The target was Transcription factor E.

Target sequence: MPNTNSSTIPDLDTPHDKGGVEMLSDPVVQEILMDITNDEKTLSIIECILNGKTREEEIAEELGIKLNLVRKVLYKLYDAGVATYRRSKDPETQWFTYSWKFDEEKVHQIITKKYEKFSREIEESLEYEEGNMFFLCRANGHRYNFEEASKNNFKCPKCGGTLEYQDNSTIILELKQMMEKNQVA

Starting minibinder sequence: MSEEIRRAEREILEAAKKAGFKGAAEQQLRTAEEEAKREGASDEEVYEMLESILKFFERMASK

Folding the sequences together gives this model.
Amino acid sequence: MPNTNSSTIPDLDTPHDKGGVEMLSDPVVQEILMDITNDEKTLSIIECILNGKTREEEIAEELGIKLNLVRKVLYKLYDAGVATYRRSKDPETQWFTYSWKFDEEKVHQIITKKYEKFSREIEESLEYEEGNMFFLCRANGHRYNFEEASKNNFKCPKCGGTLEYQDNSTIILELKQMMEKNQVA
Amino acid sequence: MSEEIRRAEREILEAAKKAGFKGAAEQQLRTAEEEAKREGASDEEVYEMLESILKFFERMASK
């Protein structure tokens, strides 16, 4: 999340509209790409592509890394939809060449979907908190809603201790604040 | 382990042949094996790379 508060300031939270190598400096983009490939060379490989070194062998040579590592990373990026390729065949040598492209728009779509999912999870949590009363076991720290607590006569089902009412108004306030910050127009 | 590698190679070539990519698959297998030999890769590392190639061509064929 950028440091944007809950104001209605439009869509300038991150440099998502920036392309090329500048996109790779965004920590959210870096996290998504690392989740996809789990390989520390990923950003360097994509940077090569964005700078015009689009062939597997060129990337390996430029970075001084193994061809099979480059391929493994590219195949994972392809599987996730954030890289695509064009294959060509030299009619004289019958040699196949793969020219790779990085799909910046797909990465933006993944980010948008992650924010939408997070917003929905906040909303669901808020509905749950607002629709329930909660009771705390001081011994184990577990929280039970009214239905759960009442079924066991307001005793902790793990330790048998008395459950104490927990005021969740602070939790509700925090969730509302998170919801307002996550809603950008 | 070498028998499993040959089996994986046959599976890759069968999938690629059905999709019309047999020549491309042969090149990728050859260059991957040449690189693995140069690196001194273990049979497990070779098998992992062949799995990656198989998945790549299977996805190519399905799209």

All structures and binding outcomes described here were computed predictions, with nothing measured at the bench.

## Round 1: positions 21 and 28

Tyrosine in place of Phe21 and phenylalanine in place of Gln28, both in the binder's second helix, were together predicted to be deleterious. Phe21 had rested against target Arg87, while Gln28 had hydrogen-bonded to target Arg71 and Tyr75 and touched Tyr98. The variant could not be placed reliably on the target. Phenylalanine lacks glutamine's polar amide, a plausible cause, but neither edit was tested alone. The starting design remained the incumbent.

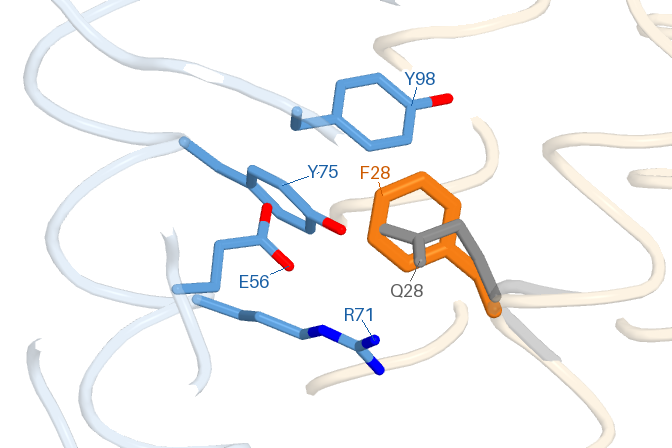
Phenylalanine (orange) in place of Gln28 (gray), overlaid on the earlier pose, with target Glu56, Arg71, Tyr75 and Tyr98 in blue. Throughout, dashed lines are the polar contacts of just the one model drawn; the description keeps to bonds found in a majority of the models.

## Round 2: position 55

Leucine in place of Lys55, in the third helix, was predicted to be strongly beneficial. The lysine had made no consistent contact, whereas leucine lay against target Asp79. Elsewhere, binder Glu35 lost its hydrogen bond to the backbone of target Leu67. Leucine favors helices and may have offered a firmer surface than flexible lysine, although one new contact hardly explained so large a gain. This variant became the incumbent.

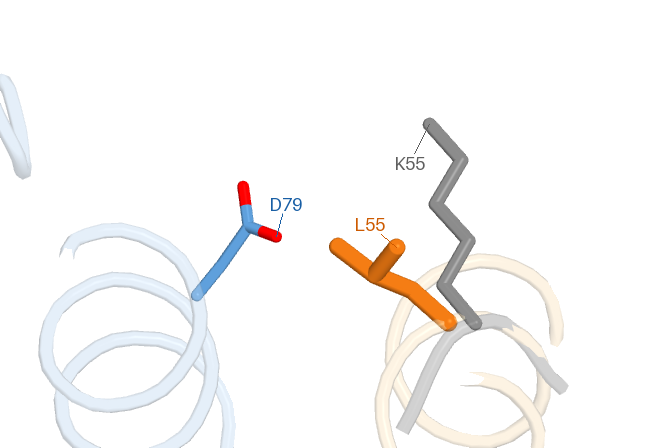
Leucine in place of Lys55, beside target Asp79.

## Round 3: position 35

With valine in place of Glu35, in the second helix, the predicted effect was strongly deleterious. Glutamate had leaned on target Leu67, and without it no dependable binding arrangement emerged. Valine is short, branches close to the backbone and suits helices poorly, so it may have cost both reach and helical stability.

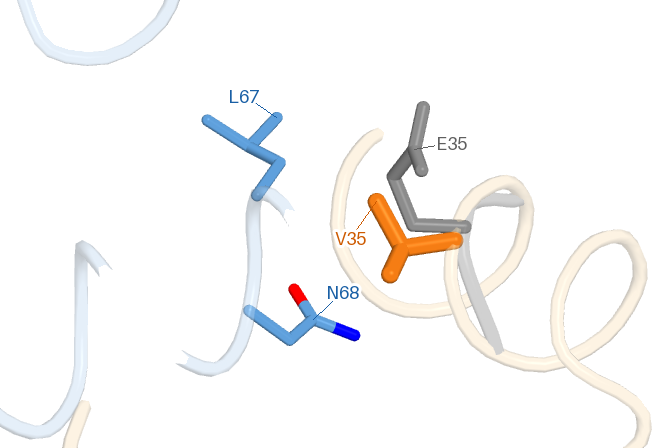
Valine in place of Glu35, overlaid on the earlier pose near target Leu67 and Asn68.

## Round 4: position 57

Lysine in place of Phe57, in the third helix, was predicted to be highly deleterious. The phenylalanine had only grazed target Tyr98, yet the variant's position on the target became uncertain. So faint a contact did not account for the result. The ring may instead have supported the binder's own core, where a charge would be poorly tolerated.

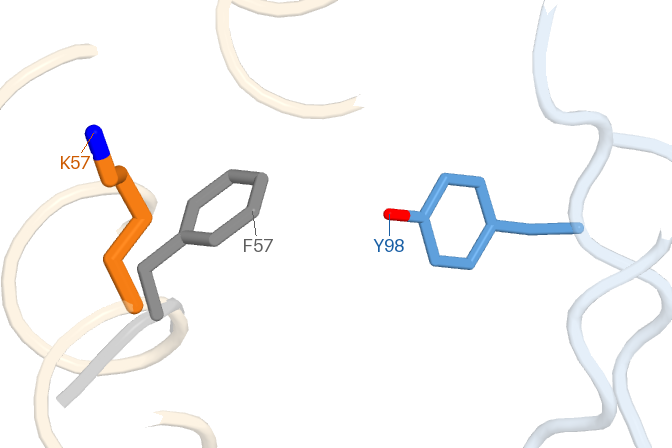
Lysine in place of Phe57, with target Tyr98.

## Round 5: positions 55 and 59

The third helix received proline in place of Leu55 and glutamate in place of Arg59, a pair predicted to be severely deleterious. Leu55 had touched target Asp79, and Arg59 had formed a salt bridge with that aspartate while lying against target Tyr78. No reliable complex was obtained. Either edit could have been responsible, since proline interrupts a helix's hydrogen bonding and glutamate would be expected to repel Asp79.

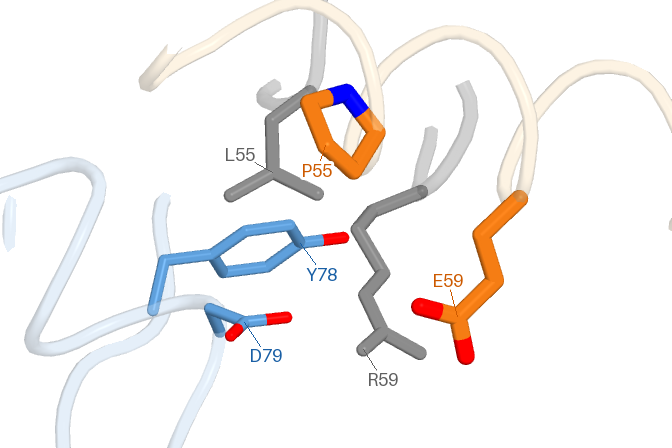
Proline in place of Leu55 and glutamate in place of Arg59, overlaid on the earlier pose beside target Tyr78 and Asp79.

## Round 6: position 41

Glutamate in place of Ala41, in the loop between the second and third helices, was beneficial in the prediction. Alanine had had no steady partner, while glutamate brushed target Lys66 and Asn68. Binder Glu35 regained its hydrogen bond to the target's Leu67 backbone, and binder Ser52 met target Lys72. In exchange, binder Gln28 lost its backbone hydrogen bond to target Arg71, and binder Arg59 its salt bridge. Attraction between the new acid and Lys66 may have helped. Glu41 joined Leu55 in the incumbent.

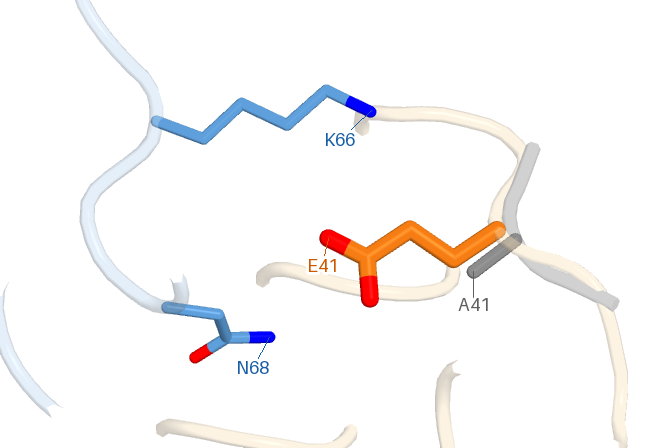
Glutamate in place of Ala41, near target Lys66 and Asn68.

## Round 7: position 56

Leucine in place of Phe56, in the third helix, had a strongly deleterious predicted effect. The ring had nestled among target Tyr75, Tyr78, Tyr85, Tyr98 and Trp100, and leucine reached only the first three. Several polar contacts formed elsewhere, including the salt bridge from binder Arg59 to target Asp79, but they did not compensate. This aromatic pocket apparently needed a broad, flat side chain, with hydrophobicity alone insufficient.

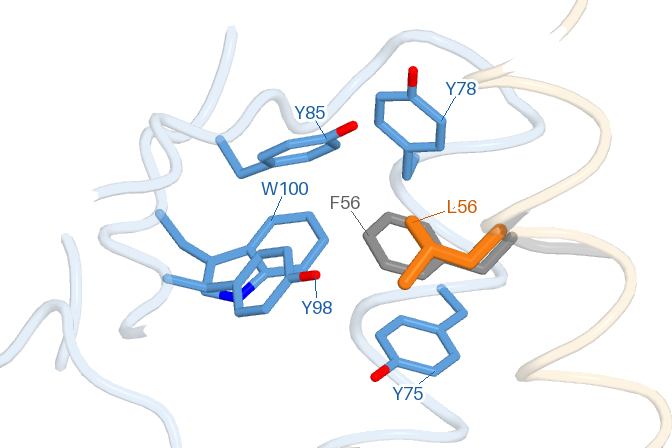
Leucine in place of Phe56, among target Tyr75, Tyr78, Tyr85, Tyr98 and Trp100.

## Round 8: position 52

Alanine in place of Ser52, in the third helix, was predicted to be neutral. Both small side chains sat against target Lys72, suggesting that the serine hydroxyl contributed little. Binder Glu41 gained a hydrogen bond to target Asn68 and binder Arg59 recovered its salt bridge, without a net advantage. The incumbent kept serine.

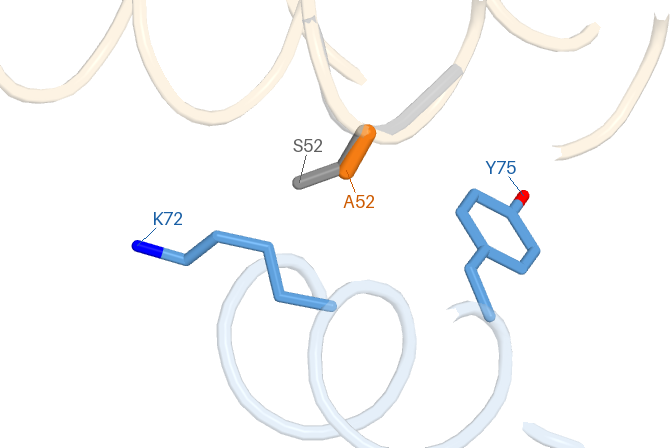
Alanine in place of Ser52, with target Lys72 and Tyr75.

## Round 9: positions 49 and 52

Leucine in place of Met49 came with isoleucine in place of Ser52, and the prediction was strongly deleterious. From the third helix, Met49 had stretched across target Asn68, Arg71 and Lys72, with Ser52 also touching Lys72. The variant found no convincing placement. Two branched side chains may have fitted poorly where a flexible one and a small one had lain against the target helix, though their separate effects were unknown.

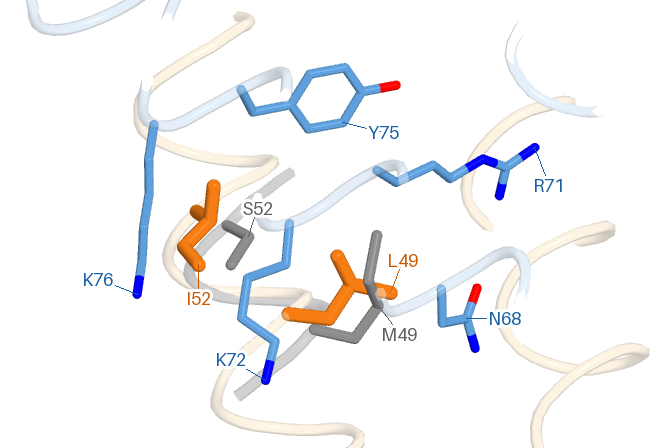
Leucine in place of Met49 and isoleucine in place of Ser52, with target Asn68, Arg71, Lys72, Tyr75 and Lys76.

## Round 10: positions 39 and 59

Isoleucine in place of Glu39, combined with glutamate in place of Arg59, was predicted to be highly deleterious. Glu39, in the second helix, had contacted target Lys66. Arg59 had lain against target Tyr78 and Asp79 and hydrogen-bonded to the latter's backbone. The new complex was too uncertain to interpret. Each edit removed a charge complementary to its target neighbor, so either or both may have mattered.

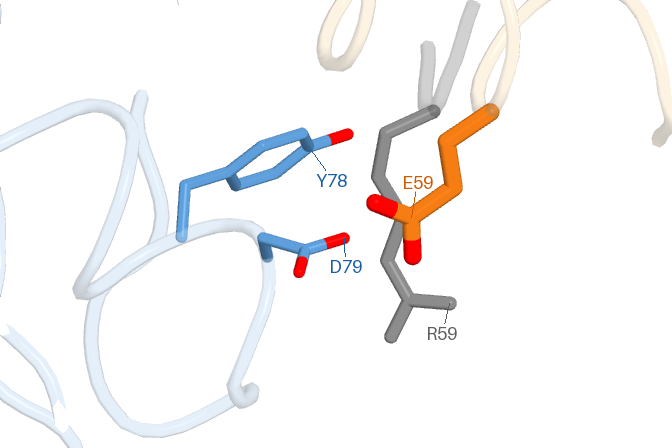
Glutamate in place of Arg59, overlaid on the earlier pose with target Tyr78 and Asp79.

## Round 11: position 36

For glutamate in place of Ala36, in the second helix, the computed outcome was strongly deleterious. Both residues made only glancing contact with target Asn68, and binder Arg59 even regained its salt bridge to target Asp79. The contacts left the loss unexplained. Possibly a long, charged side chain fitted badly between the binder's helices.

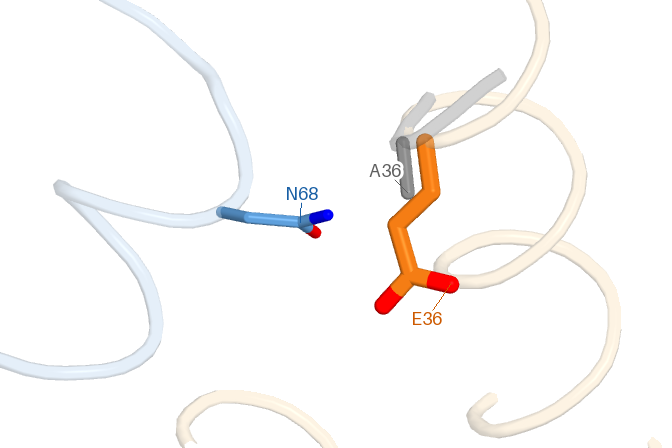
Glutamate in place of Ala36, near target Asn68.

## Round 12: positions 28 and 53

Histidine in place of Gln28 and methionine in place of Ile53 were jointly predicted to be beneficial. Histidine kept glutamine's hydrogen bond to target Tyr75 and added others to target Glu56 and Tyr85. It also lay against Tyr75 and target Arg71, with a backbone hydrogen bond to the arginine. In the third helix, methionine settled onto Tyr75, which isoleucine had scarcely reached.

Neighboring contacts shifted too. Binder Gly20 gained a backbone hydrogen bond to target Arg87, and binder Phe21 met target Tyr85 and Arg86, while binder Ala24 and Gln27 gave up contacts in the target's Trp95 and Phe96 patch. A ring able both to pack and to hydrogen-bond plausibly suited this polar, aromatic site, but the gain could not be assigned to one edit. Both entered the incumbent.

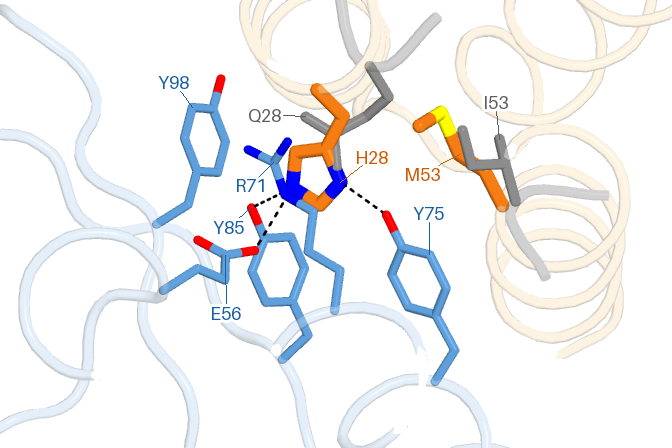
Histidine in place of Gln28 and methionine in place of Ile53, with target Glu56, Arg71, Tyr75, Tyr85 and Tyr98.

## Round 13: positions 53 and 59

Leucine in place of Met53 and proline in place of Arg59 gave a severely deleterious prediction. Leucine still touched target Tyr75, but proline lost the arginine's contact with target Tyr78 and its salt bridge to Asp79. The second helix also traded its recent contacts along target Tyr85 to Arg87 for the older ones at Trp95 and Phe96. Proline, uncharged and liable to distort the third helix, seemed the likelier cause, although it was not tested alone.

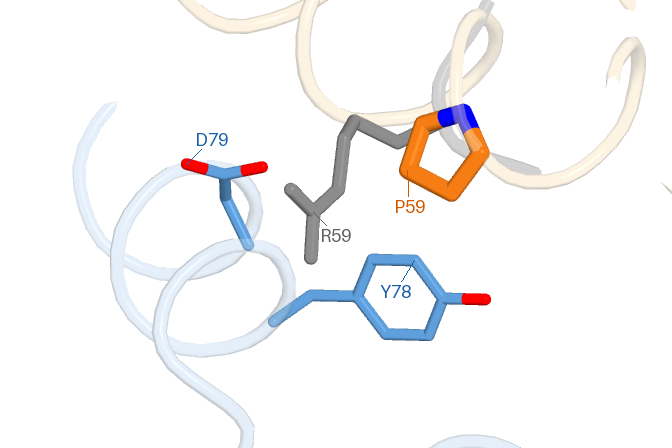
Proline in place of Arg59, beside target Tyr78 and Asp79.

## Round 14: positions 24 and 35

Leucine in place of both Ala24 and Glu35, in the second helix, was predicted to be strongly deleterious. Ala24 had fitted against target Tyr85 and Tyr98, with a backbone hydrogen bond to the latter. Glu35 had contacted target Lys66, Leu67 and Asn68, hydrogen-bonding to the backbone of the last two. No trustworthy arrangement remained. Leucine may have crowded the first site, and at the second, like valine earlier, it offered no carboxylate to accept hydrogen bonds.

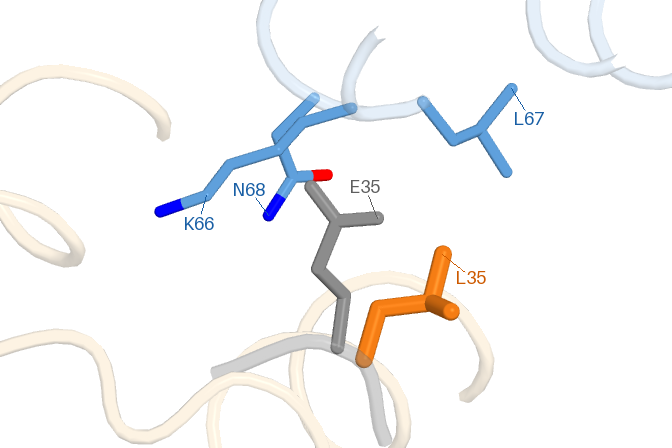
Leucine in place of Glu35, with target Lys66, Leu67 and Asn68.

## Round 15: position 28

Isoleucine in place of His28 came out as highly deleterious in the prediction. Histidine had linked target Glu56, Tyr75 and Tyr85 through hydrogen bonds, whereas the variant could not be positioned with any certainty. Isoleucine's side chain could make none of those bonds, and its branched shape probably substituted poorly for a flat ring.

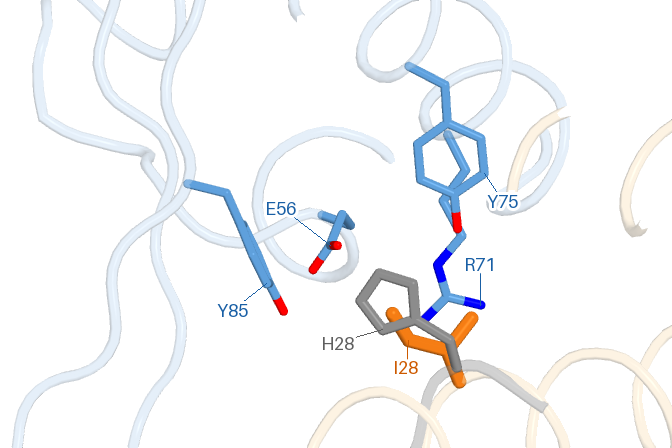
Isoleucine in place of His28, overlaid on the earlier pose among target Glu56, Arg71, Tyr75 and Tyr85.

## Round 16: positions 28 and 49

Glutamine in place of His28, together with phenylalanine in place of Met49, was predicted to be deleterious. Glutamine hydrogen-bonded to target Arg71 and Tyr75 but missed Glu56 and Tyr85, and the second helix returned to target Trp95 and Phe96. Phenylalanine retained methionine's contacts with target Asn68, Arg71 and Tyr75 but lost Lys72. The smaller hydrogen-bond network, the stiffer side chain at 49, or both could have explained the decline.

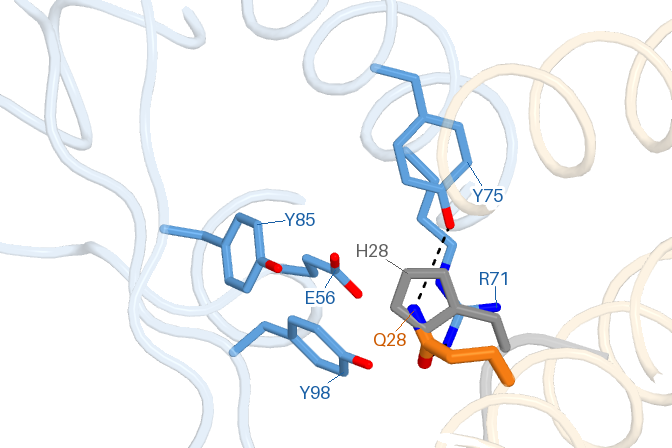
Glutamine in place of His28, with target Glu56, Arg71, Tyr75, Tyr85 and Tyr98.

## Round 17: position 28

With methionine in place of His28, the predicted effect was deleterious. Methionine kept the backbone hydrogen bond to target Arg71 and rested on target Tyr75 and Tyr98, but histidine's side-chain hydrogen bonds disappeared. Contacts again moved from the target strand around Arg86 toward Trp95 and Phe96. Flexibility may have made methionine less costly than isoleucine, yet packing apparently could not replace the polar network.

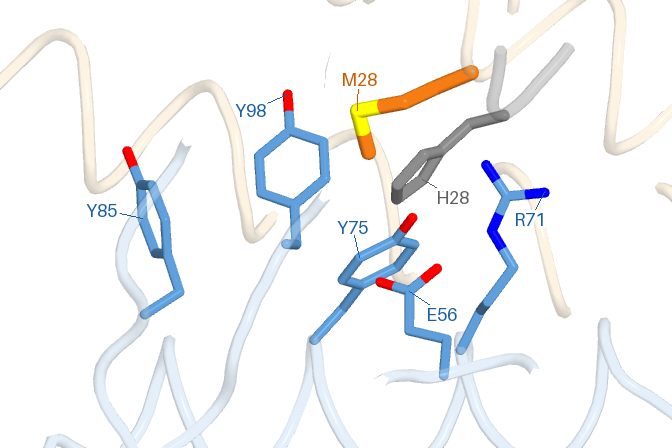
Methionine in place of His28, with target Glu56, Arg71, Tyr75, Tyr85 and Tyr98.

## What the predictions favored

The best design was the incumbent from round 12, carrying His28, Glu41, Met53 and Leu55. Its interface was modelled with confidence, and its predicted binding was far better than that of the start.

Final sequence: MSEEIRRAEREILEAAKKAGFKGAAEQHLRTAEEEAKREGESDEEVYEMLESMLLFFERMASK

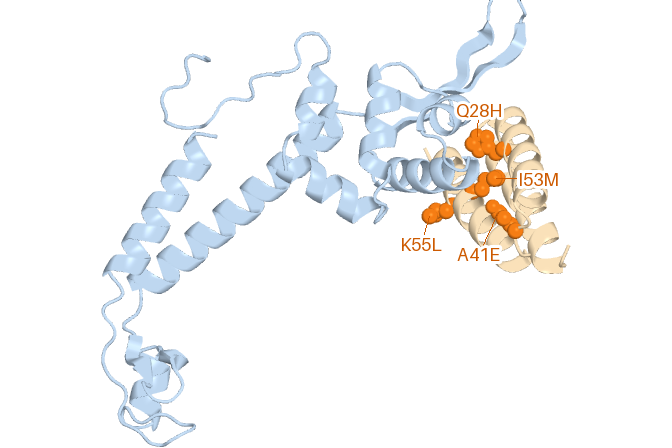
The final complex, with the target in pale blue, the binder in pale orange and side chains that differ from the start as orange spheres.

At the center of the interface, the predictions favored two binder rings: phenylalanine at 56, filling the pocket of target Tyr75, Tyr78, Tyr85 and Trp100, and histidine at 28, hydrogen-bonding to target Glu56, Tyr75 and Tyr85. Single aliphatic replacements fared worse at both. Around them, the best design had flexible methionines at 49 and 53 against target Tyr75, phenylalanine at 21 on the target strand and a small alanine at 24, although these were only varied in pairs. Serine and alanine served about equally at 52.

At the edges, the predictions favored acidic residues at binder positions 35, 39 and 41, facing target Lys66 to Asn68, and leucine at 55 with arginine at 59, facing target Asp79. The evidence for 39 and 59 also came only from paired edits. The predictions argued against proline in the third helix, an acid at 59, nonpolar side chains at 28 or 35, and the charges tried at Ala36 and Phe57, two binder residues that mattered despite hardly touching the target.